# Mutating a minibinder against a Leuconostoc DUF1934 protein

The target was the DUF1934 domain-containing protein from Leuconostoc.

Target sequence: MPDTEKKIVMIRLKTTVKQNDDTETFEFNIGGELLIKQHAIFLRYTEIIADQSPTQVLFKFEKDAVRLHRVGDSTTKLTFALAQRLPAYYQTPAGQMQLMTDTKMMTVDVDLTQTQGTLALSYQLYAHDTIVGEYDIQLQFADKSSKLN

Starting binder sequence: VKVISTLEELRPLAEFVLARLRALAESGSESAERAYRELVRTARETEDPDELIYVIAFAGMRFQ

Predicted complex (target, then binder):
Amino acid sequence: MPDTEKKIVMIRLKTTVKQNDDTETFEFNIGGELLIKQHAIFLRYTEIIADQSPTQVLFKFEKDAVRLHRVGDSTTKLTFALAQRLPAYYQTPAGQMQLMTDTKMMTVDVDLTQTQGTLALSYQLYAHDTIVGEYDIQLQFADKSSKLN
Amino acid sequence: VKVISTLEELRPLAEFVLARLRALAESGSESAERAYRELVRTARETEDPDELIYVIAFAGMRFQ
């Protein structure tokens, strides 16, 4: 049995961003891939935003942490672990800046037998000691042939 | 990779982030355009590196 298994999934993503009293919600339905490795689960997809290069998105689900890596015209690396402030990195051709996450809520449920799962995540992002915004991520994925899509 | 922190180092990064955000701001609402112009003004006028760091993070992480 190979150590890596790939499944084609559909992803429903709802992101809520709160910055300065302004709240915006974004909803996406995106095709992607679930990669199942011995001790880690990866979810990857491509975001296409008008007038920007495509952004490759990778979530890595670990026992006590979730890692988010976004690569496009800029690179963002975030790590989420419940009740922890962790380094986050924002890299561009003009330079790299370090930020911090503070994860307030994180729930991950994955059913590999049915090839489906959910991530519920709430965090604050800091530039030094100043809050940049509050973020809520609701992500669902399921096998491409399932009821989710 | 160098982590930058001085005003002179931060201004080019702010310019990069704001230039990429311009098209989204122009296609958005009137309030989105106003918010964008305020970020540009702050980036040009501030003498505080922490304000530039905030602008870069605010703009760079808004849609990510």
């Amino acid at each position: 049995m190979p150590d890596t298994e790939k499944k084609i999934v559909m992803i429903r993503l709802k992101t809520t961003v709160k910055q300065n009293d302004d709240t915006e919600t974004f909803e996406f339905n995106i095709g992607g891939e679930l990669l199942i490795k011995q001790h880690a689960i990866f979810l990857r997809y491509t975001e296409i935003i008008a007038d920007q290069s495509p952004t490759q998105v990778l979530f890595k689900f670990e026992k006590d942490a979730v890692r988010l890596h976004r690569v496009g015209d800029s690179t963002t690396k975030l790590t989420f672990a419940l009740a922890q402030r962790l380094p986050a990195y924002y890299q561009t051709p003009a330079g790299q800046m370090q930020l911090m996450t503070d994860t307030k809520m994180m729930t991950v449920d994955v059913d590999l037998t049915q090839t489906q799962g959910t991530l519920a995540l709430s965090y604050q992002l800091y530039a030094h000691d100043t809050i940049v915004g509050e973020y809520d991520i609701q992500l669902q994925f399921a096998d491409k042939s399932s009821k989710l899509n | 990779v160098k982590v930058i922190s001085t005003l002179e180092e931060l201004r080019p990064l702010a310019e990069f982030v704001l230039a990429r955000l311009r098209a989204l701001a122009e296609s958005g609402s009137e309030s989105a355009e106003r918010a964008y112009r305020e970020l540009v003004r702050t980036a040009r006028e501030t003498e505080d590196p922490d304000e530039l760091i905030y602008v870069i993070a605010f703009a760079g992480m808004r849609f990510q």

All structures and outcomes below were computed, and none was confirmed by experiment.

## L to V at position 24, A to M at position 57

This double mutant was inferior to the starting design by the score. Originally, binder A57 in helix 3 rested against target L99 and V132, while L24 in helix 1 had no stable contact. The mutant could not be placed reliably on the target. Methionine may have overfilled a small space, though the helix 1 mutation could also have been responsible.

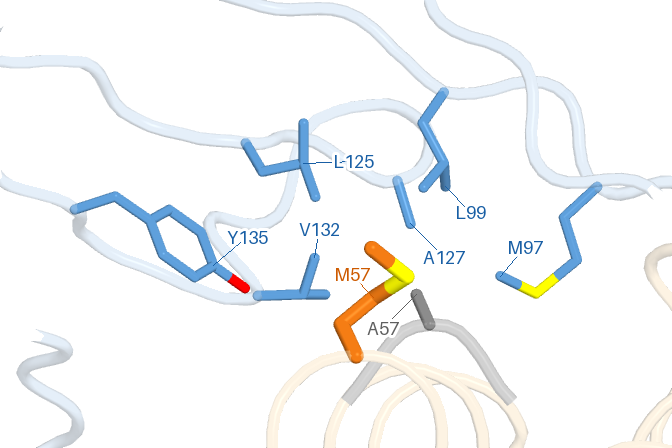
A to M at position 57 near target L99 and V132, with the old side chain gray, the new one orange and target residues blue. In every panel, a dashed line is a polar contact in that particular model; the description keeps to bonds found in a majority of the models.

## F to R at position 58

Arginine was predicted to be highly advantageous, and this mutant became the running best. Like phenylalanine, it lay against target Q19 and hydrogen-bonded to it through the backbone. It also reached target V132 and hydrogen-bonded to N20, while binder S31 gained a bond to target E24. This polar edge probably suited a flexible, charged side chain better than an aromatic ring.

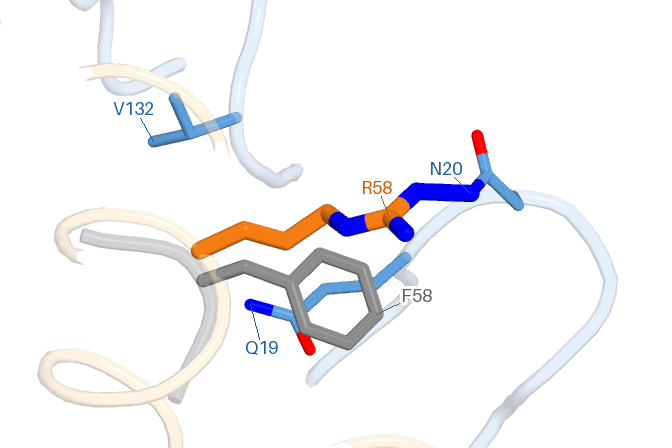
F to R at position 58, with target Q19, N20 and V132.

## G to L at position 60

The leucine mutant was predicted to bind more weakly than the running best. Glycine in helix 3 had only grazed target Y90, whereas leucine pressed against it. However, binder V17 lost its own contact with Y90, and binder M61 left target T76, suggesting that the added bulk displaced its neighbors.

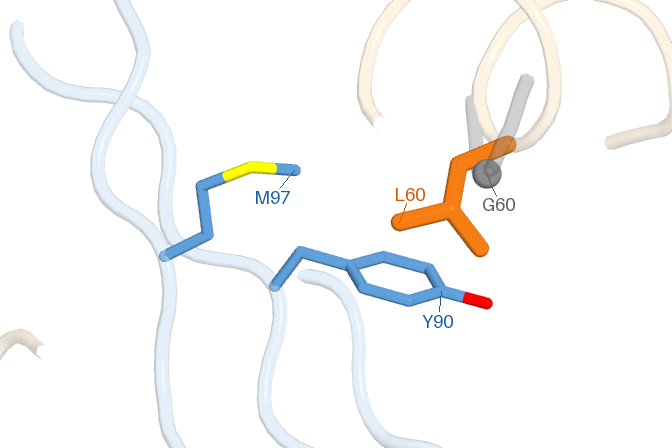
G to L at position 60, beside target Y90 and M97.

## M to V at position 61

Valine here was predicted to be damaging. Binder M61 had stretched across target strand residues T76, Y90, L99 and L125, with its backbone hydrogen-bonded to target Y135. Valine retained only Y90 and L125. A short, branched side chain apparently could not span this broad, mostly hydrophobic patch.

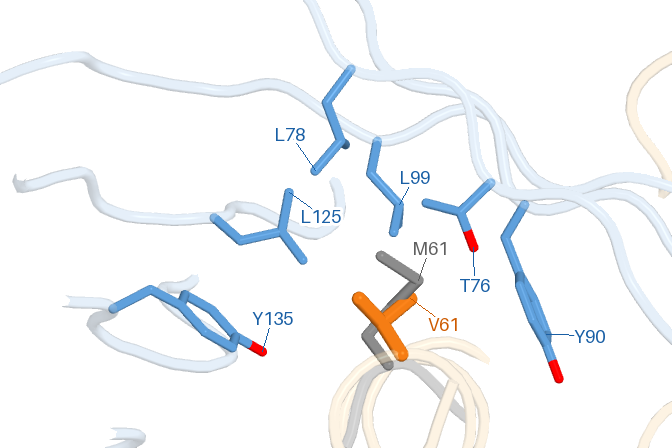
M to V at position 61, among target T76, Y90, L99, L125 and Y135.

## R to Q at position 34

This helix 2 mutation was predicted to be tolerated, and the running best kept arginine. A salt bridge to target D22 gave way to a glancing contact from neutral glutamine, so that charge pair seemed to contribute little.

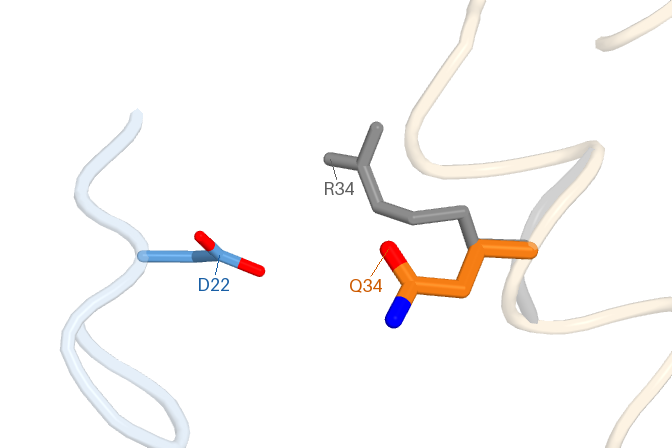
R to Q at position 34, with target D22.

## R to K at position 20

Lysine left the score essentially unchanged and was not adopted. Both side chains merely brushed target loop residue S74 from helix 1, so the exchange preserved the charge and had little packing to disturb.

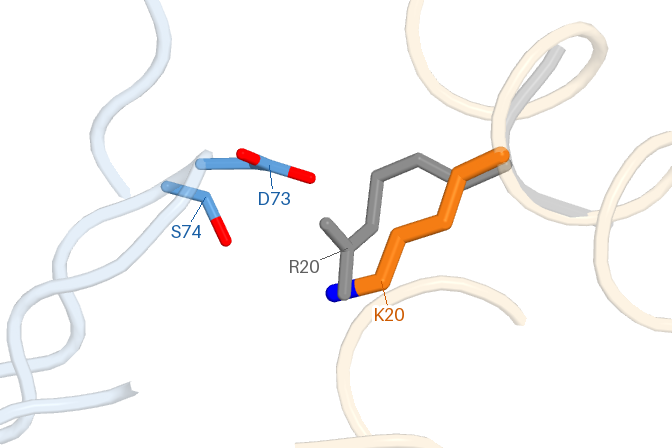
R to K at position 20, near target D73 and S74.

## V to L at position 3, R to M at position 58

Together these mutations were inferior by the score. Methionine kept the contacts with target Q19 and V132 but gave up the positive charge and the bond to N20. Leucine touched target Q96 but no longer Q98, and binder I4 lost its backbone bond to Q96. Either site could have caused the decline.

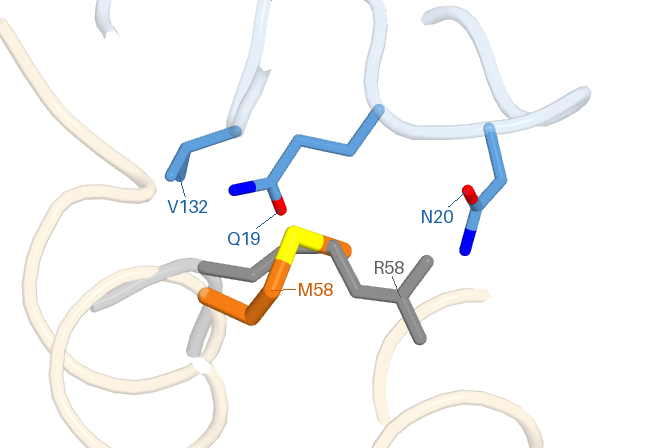
R to M at position 58, with target Q19, N20 and V132.

## R to L at position 62

This mutant was predicted to bind far more weakly. At the end of helix 3, arginine had formed a hydrogen bond with target Q19 and a salt bridge with E24. Leucine could supply neither and only skimmed target V17, Q19 and Y135. Losing those polar partners probably explained the large penalty.

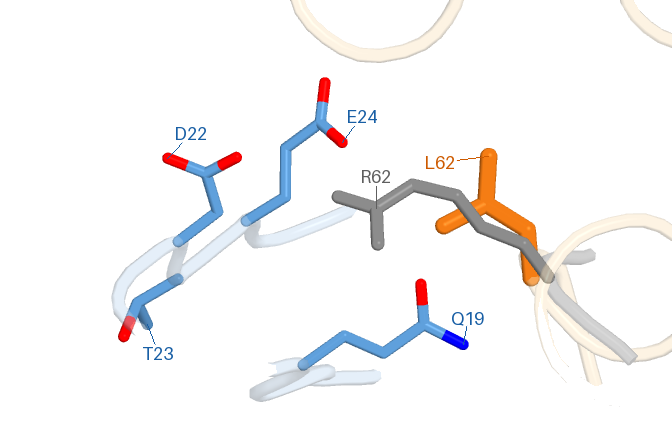
R to L at position 62, facing target Q19, D22 and E24.

## R to K at position 58, G to A at position 60

The pair was superior by the score, and both mutations entered the running best. Lysine held on to target Q19, though not N20 or V132. Alanine settled against target Y90, which glycine had hardly reached. Its methyl group may have filled a small gap and steadied the helix, but this mutant alone could not apportion the credit.

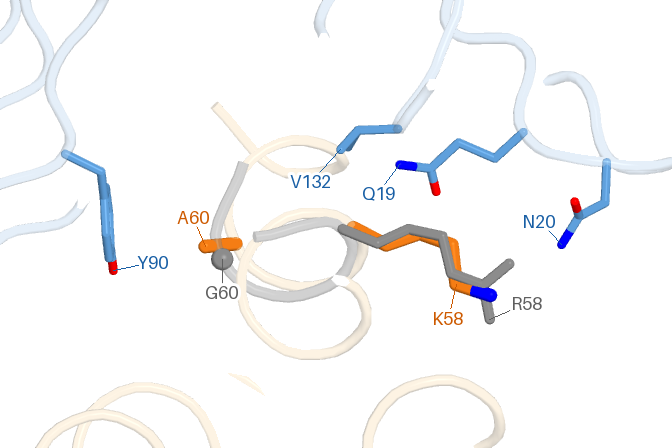
R to K at position 58 and G to A at position 60, with target Q19, N20, Y90 and V132.

## V to E at position 3, I to V at position 4

Tighter binding was predicted for this pair in the N-terminal loop, and both were carried forward. Glutamate kept valine's contacts with target Q96 and Q98, added M97, and hydrogen-bonded to Q96 and the backbone of Q98. Binder position 4 retained its backbone pairing with Q96 but stopped touching target G95. The new bonds plausibly anchored the loop, although neither mutation was tested alone.

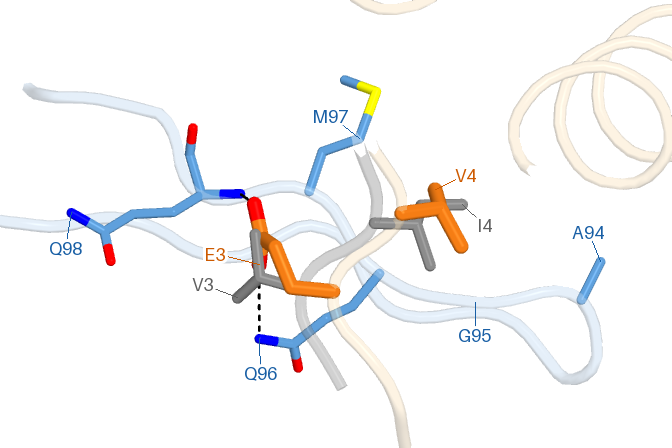
V to E at position 3 and I to V at position 4, along target A94 through Q98.

## V to T at position 4

Threonine was predicted to be damaging. It made no lasting target contact, and the backbone bonds from binder positions 2 and 4 to target Q96 both disappeared. Since threonine and valine are similar in shape, the added polarity may have unsettled the loop.

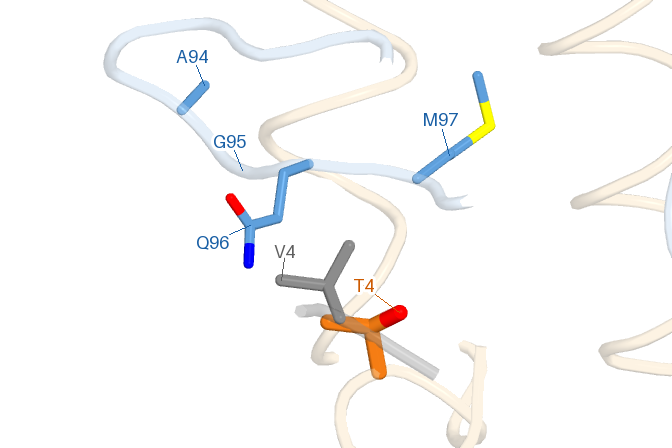
V to T at position 4, near target G95, Q96 and M97.

## L to M at position 13, A to V at position 57

By the score, this mutant was inferior to the running best. In helix 1, methionine extended leucine's contacts with target T92 and M97 to Y90, G95 and Q96. Valine met target L99 and V132, as alanine had. Meanwhile, binder E3 lost packing against Q96 and M97, and binder E38 approached the like-charged target D22. Either larger residue might have shifted the fit.

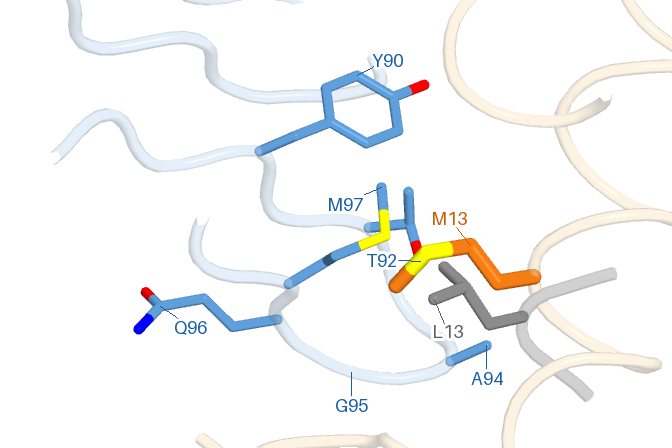
L to M at position 13, among target Y90, T92, G95, Q96 and M97.

## R to K at position 62, F to N at position 63

Weaker binding was predicted for this combination. Lysine preserved the bonds to target Q19 and E24 but lacked arginine's salt bridge to D22 and its packing against Q19. Asparagine scarcely met target F26, where phenylalanine had rested. The cost could have come from the reduced polar network, the lost aromatic contact or both.

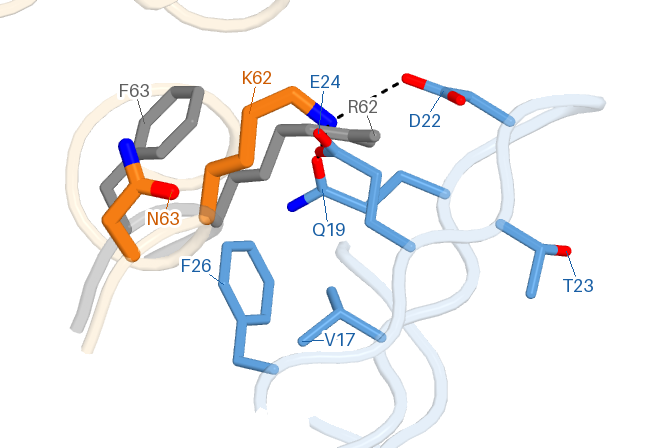
R to K at position 62 and F to N at position 63, with target Q19, D22, E24 and F26.

## S to H at position 29, A to Y at position 60

These mutations were predicted to be severely damaging. Histidine, in a binder loop, lost serine's faint contact with target E24. Tyrosine kept target Y90 and reached M97 and S74, yet binder V1 and K2 lost their hold on target Q96. The large ring may have wedged the partners apart, although its effect was not isolated.

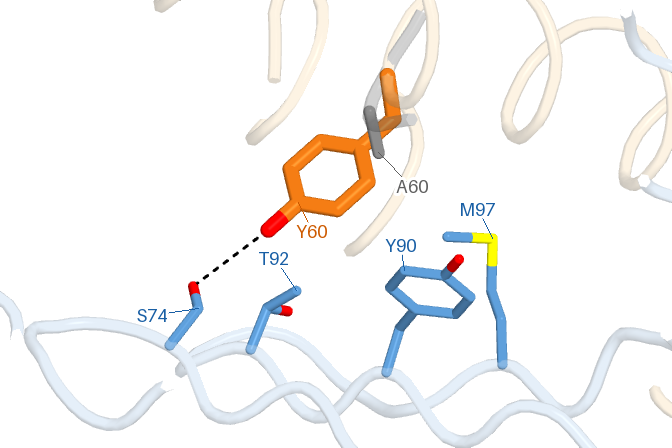
A to Y at position 60, among target S74, Y90, T92 and M97.

## K to R at position 58

Restoring arginine was neutral by the score, so lysine stayed. Both engaged target Q19 in the same way, and arginine's extra contact with target V132 brought no evident benefit. This equivalence suggested that alanine at binder position 60 had supplied the gain when it arrived alongside lysine.

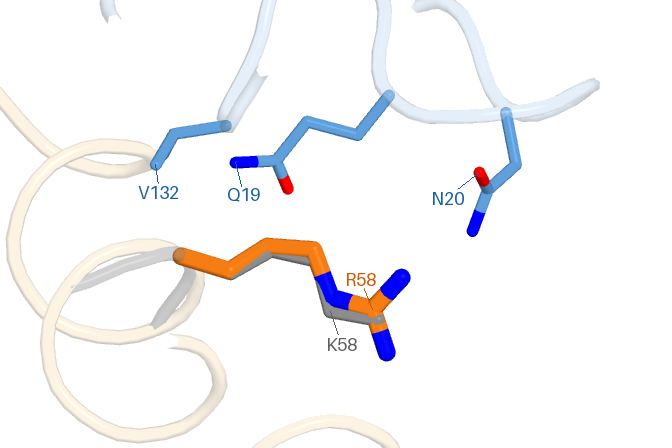
K to R at position 58, beside target Q19, N20 and V132.

## S to T at position 31, A to M at position 60

This mutant was far inferior by the score. In helix 2, threonine lost serine's hydrogen bond to target E24. Methionine still touched target Y90, but binder V17 no longer did, just as with leucine at position 60. Crowding was again a likely cause, possibly compounded by the missing bond.

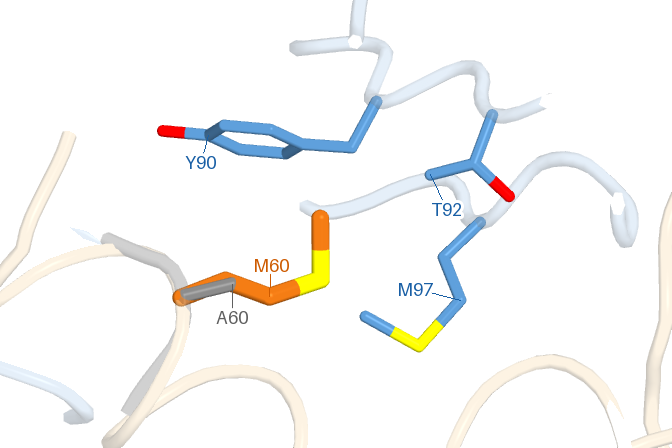
A to M at position 60, with target Y90, T92 and M97.

## K to L at position 2, D to N at position 50

The two mutations were predicted to weaken binding. Leucine lost lysine's backbone pairing with target Q96, and binder V1 and E3 also lost interactions with that residue. Binder position 50 remained on the fringe of target H128. The contacts pointed toward a loosened N-terminus, without excluding an effect of the charge removed from helix 3.

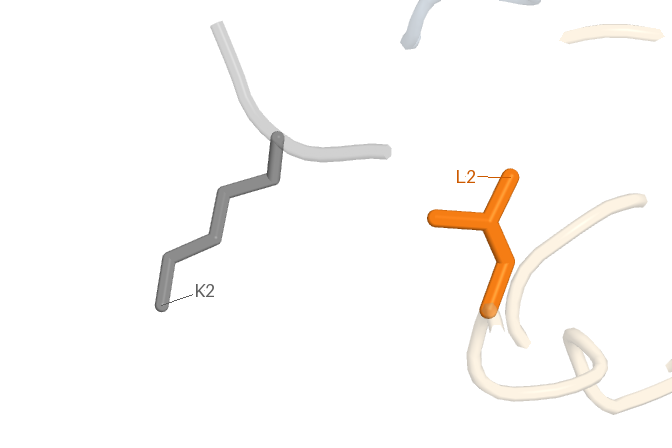
K to L at position 2, with the old binder laid onto the new pose and no target residue close enough to draw.

## Y to L at position 54

Leucine was predicted to be tolerated, but it did not replace tyrosine in the running best. Both lay against target T130 and V132 from helix 3, implying that hydrophobic contact sufficed here without a ring or hydroxyl group.

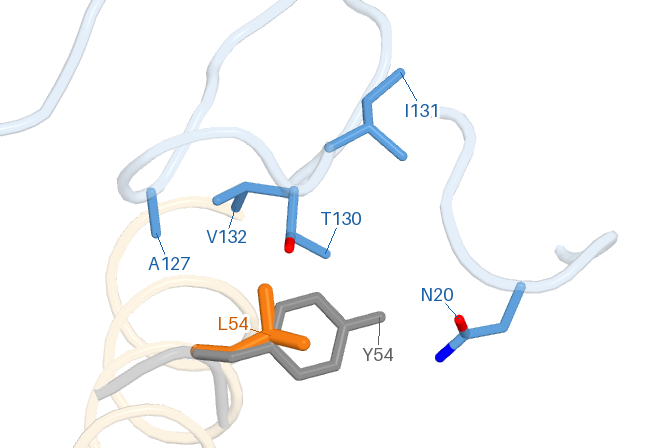
Y to L at position 54, near target T130 and V132.

## E to P at position 3, A to T at position 57

This combination was predicted to be damaging. Proline lost glutamate's hydrogen bonds and only skirted target Q96, M97 and Q98, while binder K2 lost its backbone pairing. Threonine added target A127 to alanine's contacts but brought bulk and a hydroxyl group beside hydrophobic L99 and V132. Both were plausible liabilities.

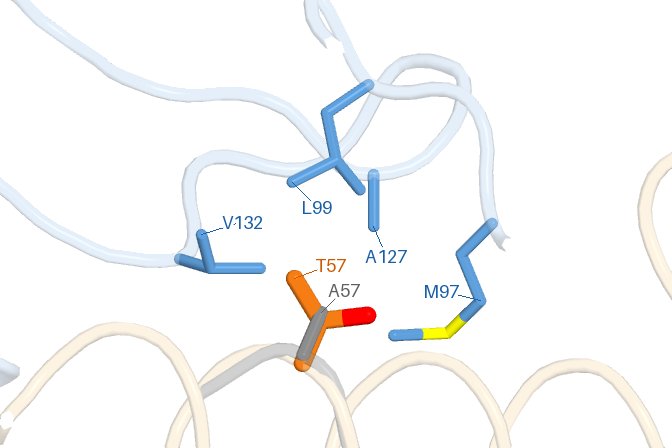
A to T at position 57, among target M97, L99, A127 and V132.

## The best design and what the predictions favored

The best design overall was far superior to the start by the score and had a confidently modelled interface. It carried V to E at position 3, I to V at position 4, F to K at position 58 and G to A at position 60.

Final binder sequence: VKEVSTLEELRPLAEFVLARLRALAESGSESAERAYRELVRTARETEDPDELIYVIAKAAMRFQ

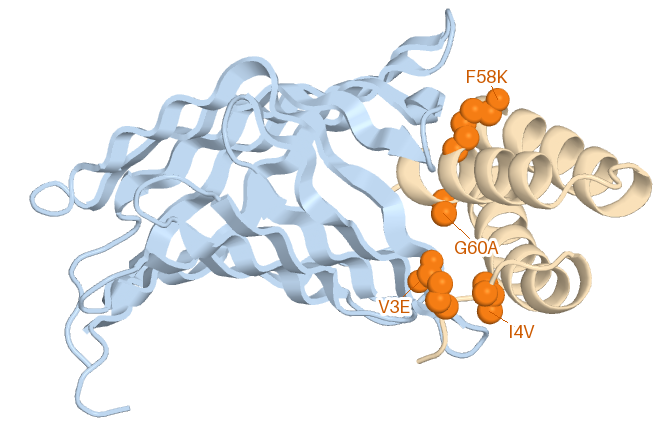
The whole final complex, with the target pale blue, the binder pale orange and side chains that differ from the start as orange spheres.

The predictions favored a closely fitted helix 3, with a long hydrophobic M61 spanning target Y90, L99 and L125, and small alanines at binder positions 57 and 60. Every mutant with something larger than alanine at either site fared worse, though most carried a second mutation. Binder position 54 accepted tyrosine or leucine.

Along the target's polar edge, they favored lysine or arginine at binder position 58, beside target Q19, and arginine at position 62, facing target D22 and E24. Leucine at 62 was especially costly. The best design also kept binder F63 against target F26, whereas the salt bridge from binder R34 appeared dispensable.

At the binder's N-terminus, they favored a hydrogen-bonding E3 together with a nonpolar V4, and a backbone paired with target Q96. Mutants that disrupted this pairing were consistently predicted to bind more weakly, even when they gained contacts elsewhere.